Q: What is the target?

A: It is a restriction system protein with an Mrr-like N-terminal domain, from Candidatus Muproteobacteria; the sequence here may be just one domain. The site takes in several helices and their neighbouring loops. All structures and binding effects here are computed, not measured.

Q: The target sequence is: MNERRFVKQYAKSLSGGPKKFVAILAYLAKGDTSKEVSLNEIEQLWNRTSSKALLGMKFNRFFPTTAKEHGWVNSRKRGLYSLDRSWKDIFSND

The starting design, a 93-residue minibinder, is: GEEDEDDLSEEEKLDRLVASMREFVIEESGGNPDFKATKKEIIKAALMFDMLLRRFRDVLERLRKIGFAKVSSKSEQRRLAREYKREVRKRRQ

Co-folded model of the target and the binder:
């Protein structure tokens, strides 16, 4: 699945930036919780898909921090992120 | 690296969150550095940041103290926090 189709199908409808960040990480990691992905790669994909028809918002450097606070992602090294096993909670209701 | 970010106190995290939200709101409004956010603009920014409910009151007080938020009383802050909670529930279907 190409990145534009993925973003339109799974990330566009997410309510906030941190959830969208998690979705992009999931795409790049192919859902593998052991895979680390660079922040630069995530941000570059975000920037390519930030148009109103897709993500609809600019990347903000605090989104990864908030995603970590929710427990959806982990970062063991500066600038590297991995999915937490709970990451699919971004798609859950309260 | 990441250990340095993990060593941030809750106070330092709060300060960075407040700064990030202020910058976001200013950019959305056309870059006016004197911009002061309405209650609706604050709720919108909090939603766009997936702000944890437990952080909303602290963020709002910080925004008030720096003169960025037009919220003057603790009762207004409590009412706005209840509104944020309702808006979060709406977005989760």
């Amino acid at each position: 699945m190409n990145e534009r189709r993925f973003v339109k199908q799974y990330a566009k409808s997410l309510s906030g930036g941190p959830k969208k960040f998690v979705a992009i990480l999931a795409y790049l990691a192919k859902g593998d919780t052991s895979k680390e992905v660079s922040l630069n790669e995530i941000e570059q994909l975000w920037n390519r898909t930030s148009s109103k028809a897709l993500l609809g918002m600019k990347f903000n450097r605090f989104f990864p921090t908030t995603a970590k606070e929710h427990g959806w992602v982990n970062s063991r090294k500066r600038g590297l992120y991995s999915l937490d096993r709970s990451w699919k909670d971004i798609f859950s209701n309260d | 690296g990441e250990e340095d970010e993990d060593d941030l106190s809750e106070e330092e995290k709060l300060d960075r969150l407040v700064a990030s939200m202020r910058e976001f709101v200013i950019e959305e409004s056309g870059g006016n550095p004197d911009f002061k956010a309405t209650k609706k603009e604050i709720i919108k920014a909090a939603l766009m940041f997936d702000m944890l409910l437990r952080r909303f009151r602290d963020v709002l007080e910080r925004l008030r103290k720096i003169g960025f938020a037009k919220v003057s009383s603790k009762s207004e802050q409590r009412r706005l926090a209840r509104e944020y909670k309702r808006e979060v529930r709406k977005r989760r279907q």

Every replacement is in the binder. What happens with K13I, V88A and R91K together? K13 grazes target F62 and E69, V88 grazes target D94, and R91 grazes target S15.

A: The combination is predicted to be severely damaging, with no reliable bound arrangement. Such light contacts do not explain the loss, and no single replacement can be blamed. The start remains the working design.

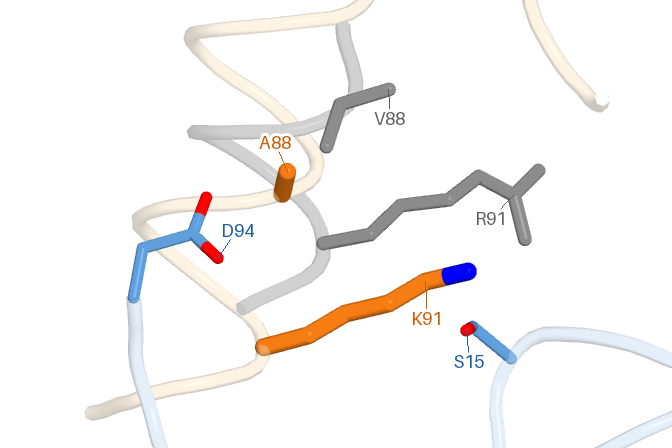
R91K and V88A near target S15 and D94, overlaid on the earlier pose, with old side chains gray, new ones orange and target residues blue. Throughout, dashed lines are the polar contacts of just the one model drawn; the text follows the consensus of the predictions, so the two can differ.

Q: What about D50V? This loop aspartate lies against target G16, P18 and K19, hydrogen-bonds to the K19 backbone, and uses its own backbone to bond to target H70.

A: It is predicted to be very damaging and is dropped. The model cannot place this mutant with confidence. Valine is branched and nonpolar, so it probably suits this niche less well than a small hydrogen-bond acceptor.

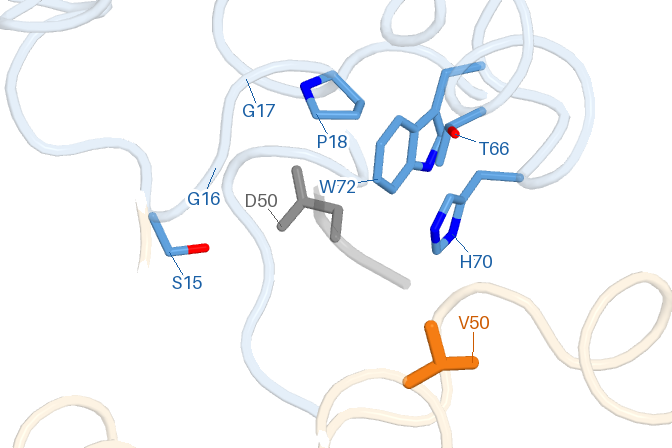
D50V on the earlier pose, near target G16, P18 and H70.

Q: E3 and D4, in the N-terminal loop, make no lasting target contact. How do E3V and D4Y fare?

A: The pair is predicted to be advantageous and joins the working design. V3 brushes target R78, while Y4 rests against R78 and hydrogen-bonds to its backbone. An aromatic ring can lie along an arginine side chain, which may help anchor the loop, though neither replacement is tested alone.

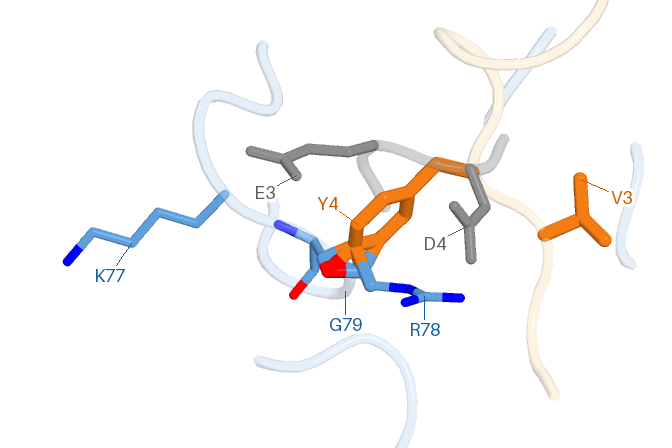
D4Y and E3V near target K77, R78 and G79, with the old binder overlaid on the new pose.

Q: In the same loop, E5 rests on target T65. What does E5V do?

A: This is predicted to be advantageous, and it is kept. V5 contacts target R61, F62 and T65. Binder D6 gains hydrogen bonds to target T65 and Y81, and binder K13 settles against target F62. A compact nonpolar side chain probably fits this patch better than glutamate, seating its neighbours too.

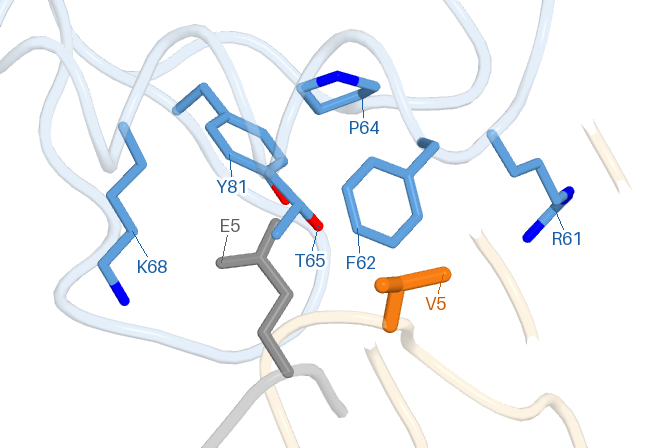
E5V among target R61, F62, T65 and Y81.

Q: R16, in helix 1, leans on target F62. What about R16Y?

A: The prediction is strongly damaging, with no dependable complex, so arginine stays. Tyrosine could in principle pair with a phenylalanine ring, and the contacts do not show why it fails here.

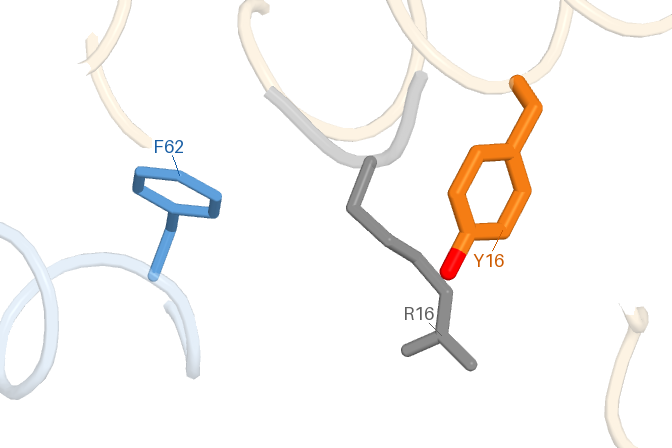
R16Y on the earlier pose, beside target F62.

Q: How about F24Y with R92Q? F24, in helix 1, just reaches target M57. R92, in helix 4, lies against target D94, with a hydrogen bond between their backbones.

A: Together they are predicted to be tolerated, leaving the working design as it is. Y24 still grazes target M57, the Q92 backbone bonds to target N93, and binder K13 loses a contact with target T65. Both replaced positions seem peripheral.

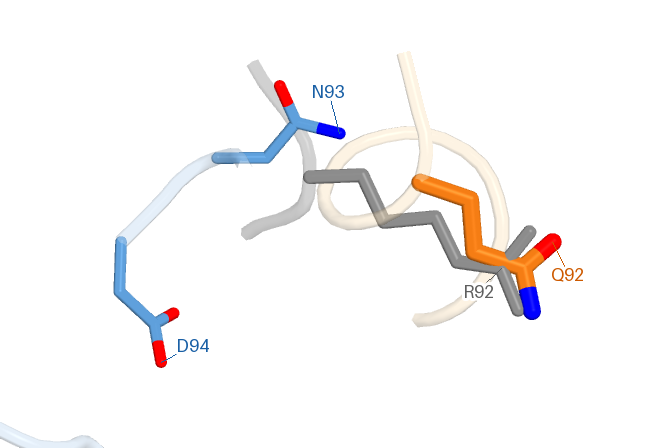
R92Q near target N93 and D94.

Q: Consider R16Y, E41D and M48E. R16 rests on target F62. In helix 2, E41 has no regular partner, while M48 contacts target M57 and bonds backbone to backbone with target G17.

A: This mutant is predicted to be advantageous and becomes the working design. Y16 lies on target F62, D41 stays out of contact, and E48 keeps the backbone bond but leaves target M57. The backbone of binder V3 now bonds to target R61. Binder D50 gives up target G16 and K19 and rests against H70. Since R16Y fails alone, its effect apparently depends on one or both companions, perhaps through a small shift in seating.

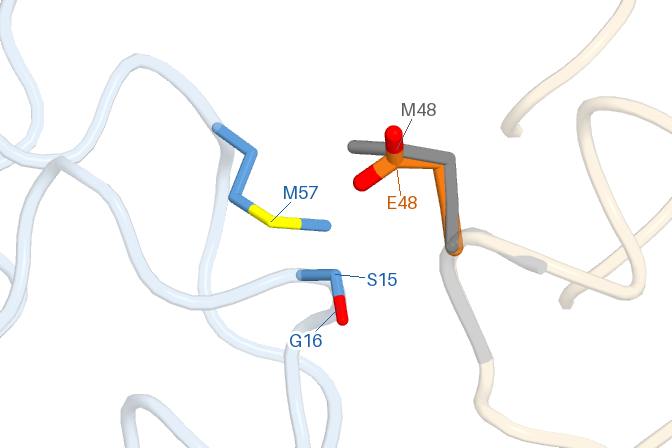
M48E near target S15, G16 and M57.

Q: What of F49L, D50H and R91T? F49, in helix 2, sits against target N60 and F63. D50 contacts target P18 and H70, with its backbone bond to H70, and R91 rests on target S15.

A: A heavily damaging result is predicted, and the set is discarded. No convincing pose emerges. Leucine may fill less space than phenylalanine, and histidine may crowd position 50, but their effects cannot be separated from each other or from R91T.

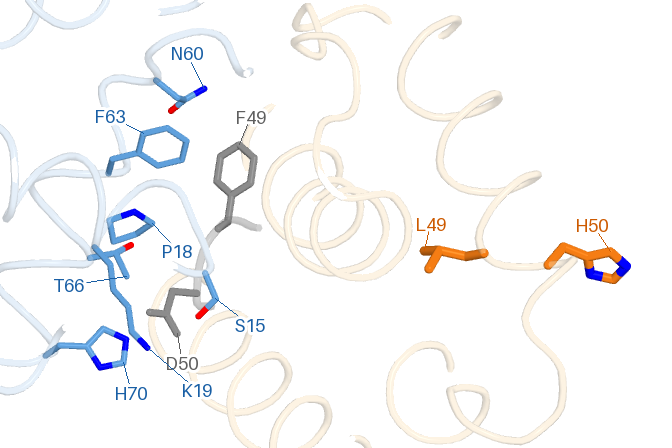
D50H and F49L on the earlier pose, near target P18, N60, F63 and H70.

Q: And D6E with D50E? D6 hydrogen-bonds to target T65 and Y81, and D50 still sits by target P18 and H70.

A: They are predicted to be very damaging, with the binder's placement uncertain, so both aspartates stay. Each replacement preserves charge and adds one carbon, suggesting that reach matters at one or both positions.

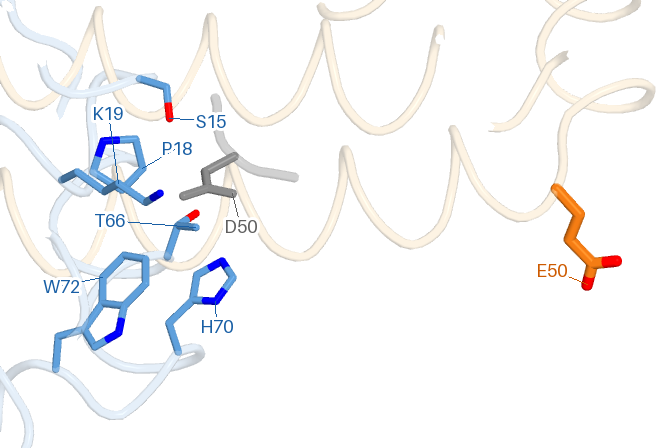
D50E on the earlier pose, near target P18, K19 and H70.

Q: F24 still only skims target M57. What does F24Y do alone?

A: It is predicted to be tolerated and is not adopted. Y24 skims the same residue, and binder R55 gains packing against target E69. The added hydroxyl seems to find nothing useful.

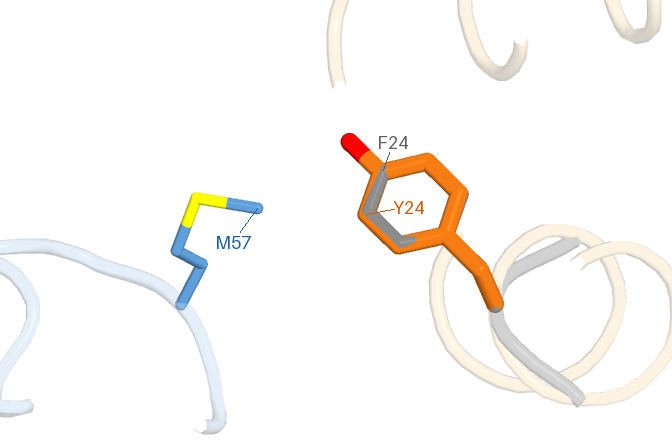
F24Y beside target M57.

Q: And R92Q alone, with R92 now just brushing target N93?

A: This is also predicted to be tolerated, and the working design stands. Q92 makes the same faint contact, so the positive charge is probably dispensable.

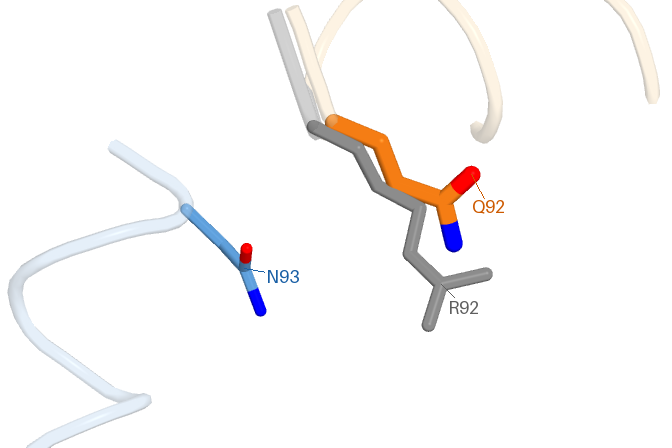
R92Q beside target N93.

Q: What follows from E2Q and E48V? E2, in the N-terminal loop, lies against target R61 and forms a salt bridge with it. E48 has its backbone bond to target G17.

A: The pair is predicted to be severely damaging and is rejected. It yields no trustworthy pose. Glutamine cannot make the salt bridge, and valine, branched close to the main chain, may disturb the backbone bond. Either could be responsible.

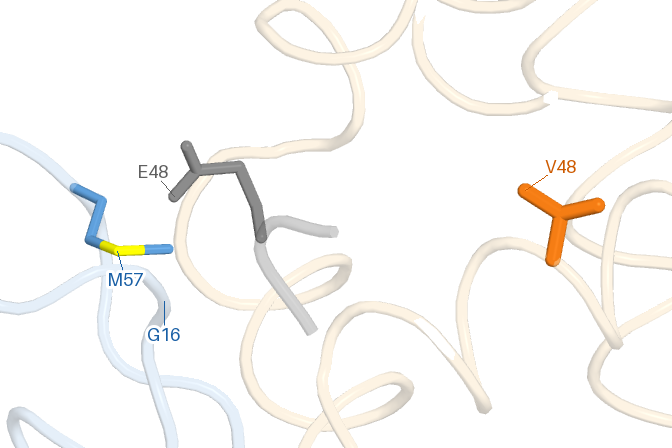
E48V on the earlier pose, near target G16 and M57.

Q: A37 lies in a binder loop, with no steady target partner. What about A37G?

A: It is predicted to be highly damaging, with no well-defined complex, so alanine remains. Interface contacts offer no explanation. Glycine's flexibility may loosen the loop leading into helix 2.

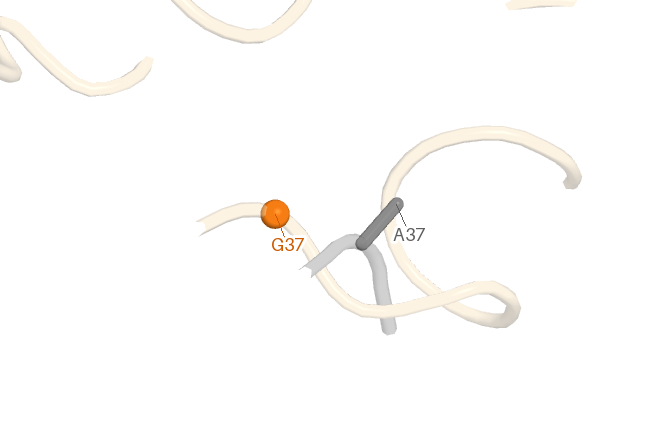
A37G on the earlier pose, with no target residue close enough to draw.

Q: Suppose F24Y, M51L and R92Q come together. F24 grazes target M57, the loop residue M51 makes no consistent contact, and R92 grazes target N93.

A: The trio is predicted to be advantageous and is carried forward. L51 lightly touches target T66, Y24 moves out of steady contact, and Q92 still grazes target N93. Binder D6 gains a salt bridge with target K68, while binder D50 stops packing against target H70. The other two replacements each change little on this background, so M51L is the likeliest contributor, perhaps by shaping its loop, although it is never tested alone.

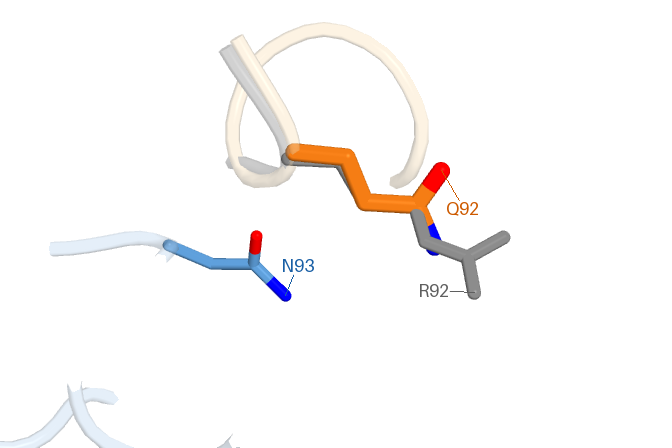
R92Q next to target N93.

Q: How do D50L and R54K fare? D50 contacts target P18 and keeps its backbone bond to target H70. R54, in helix 3, forms a salt bridge with target E69.

A: Strongly damaging is the prediction, and neither is kept. The bound position becomes unreliable. Lysine retains the charge but may bridge less well. Every mutant lacking D50 fares badly, which suggests a need for aspartate's particular size and polarity, though only D50V isolates the position.

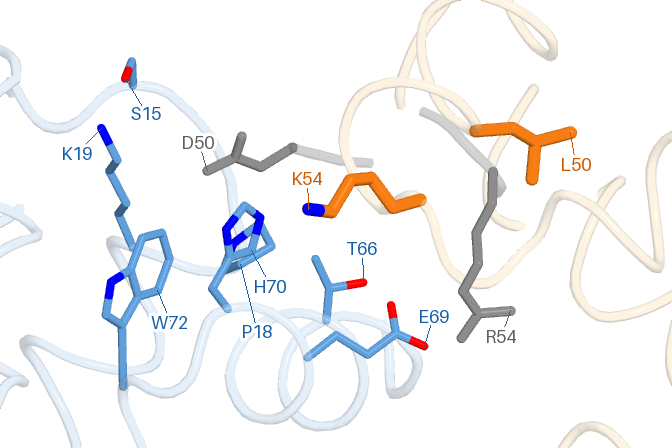
D50L and R54K on the earlier pose, near target P18, E69 and H70.

Q: What about V3E, E48D and Q92K? The V3 backbone bonds to target R61, the E48 backbone bonds to target G17, and Q92 brushes target N93.

A: These are predicted to be tolerated, so the working design is unchanged. E3 and D48 preserve both bonds, the K92 backbone bonds to target N93, and binder Y24 rests on target M57. Contacts made through the main chain probably allow some freedom of side chain.

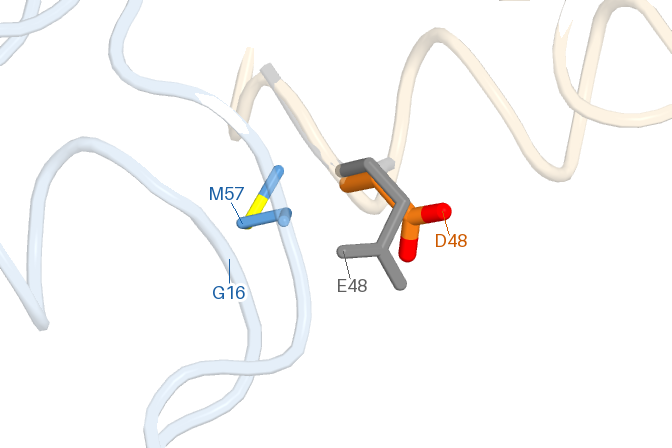
E48D near target G16 and M57.

Q: And Y4H, Y16W and E27D? Y4 lies against target L39, R78 and G79, and Y16 against target R61 and F62. E27, in helix 1, packs against target K58 and forms a salt bridge with it.

A: This mutant is predicted to be damaging and is set aside. Of tyrosine's partners, H4 retains only target R78. W16 keeps both of its contacts, and D27 keeps the salt bridge without the packing. The smaller side chains at 4 and 27 plausibly cover too little surface, but the blame cannot be divided.

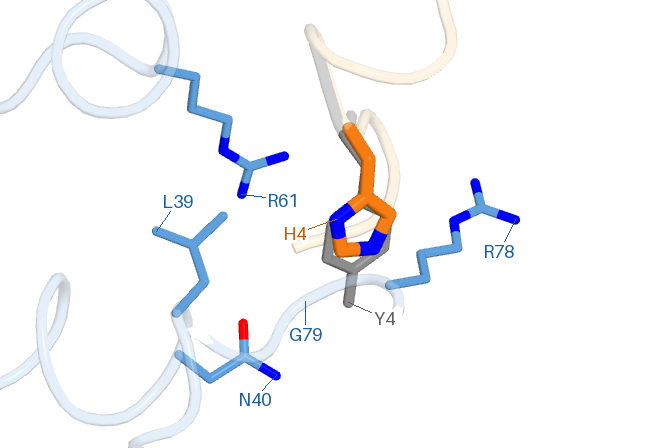
Y4H near target L39, R78 and G79.

Q: Which design is best overall?

A: It carries E3V, D4Y, E5V, R16Y, F24Y, E41D, M48E, M51L and R92Q. It is predicted to be far better than the start, with a confidently modelled interface.

Its sequence is: GEVYVDDLSEEEKLDYLVASMREYVIEESGGNPDFKATKKDIIKAALEFDLLLRRFRDVLERLRKIGFAKVSSKSEQRRLAREYKREVRKRQQ

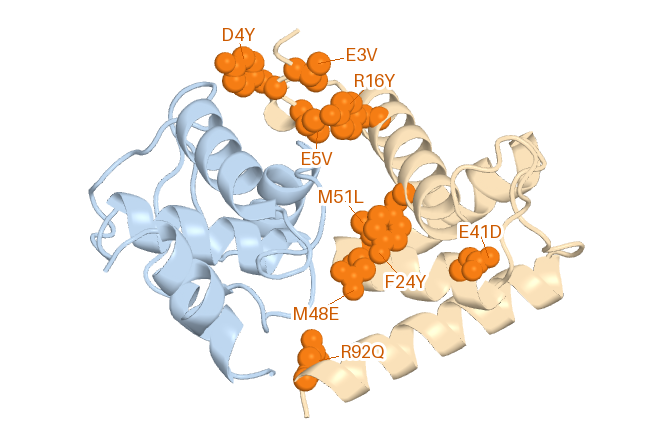
The whole final complex, with the target pale blue, the binder pale orange and side chains that differ from the start as orange spheres.

Q: What does this target want from a binder?

A: The predictions favor nonpolar cover around target F62, supplied by binder V5, K13, Y16, L17 and R55, although tyrosine at 16 succeeds only alongside other replacements. They favor aromatic rings at binder 4, against target L39, R78 and G79, and at binder 49, against target N60 and F63.

Around that core, the modelled interface pairs opposite charges: binder D6 with target K68, D7 with target R78, E27 with target K58, and R54 and R55 with target E69. Binder D6 also hydrogen-bonds to target T65 and Y81, and the backbones of binder 48 and 50 hold target G17 and H70.

Binder positions 3, 24 and 92 accept some variation. The predictions argue against replacing D50 or putting glycine at 37. Less certainly, since these come only in combinations, they discourage valine at 48, a longer side chain at 6, and smaller ones at 4, 27 and 49.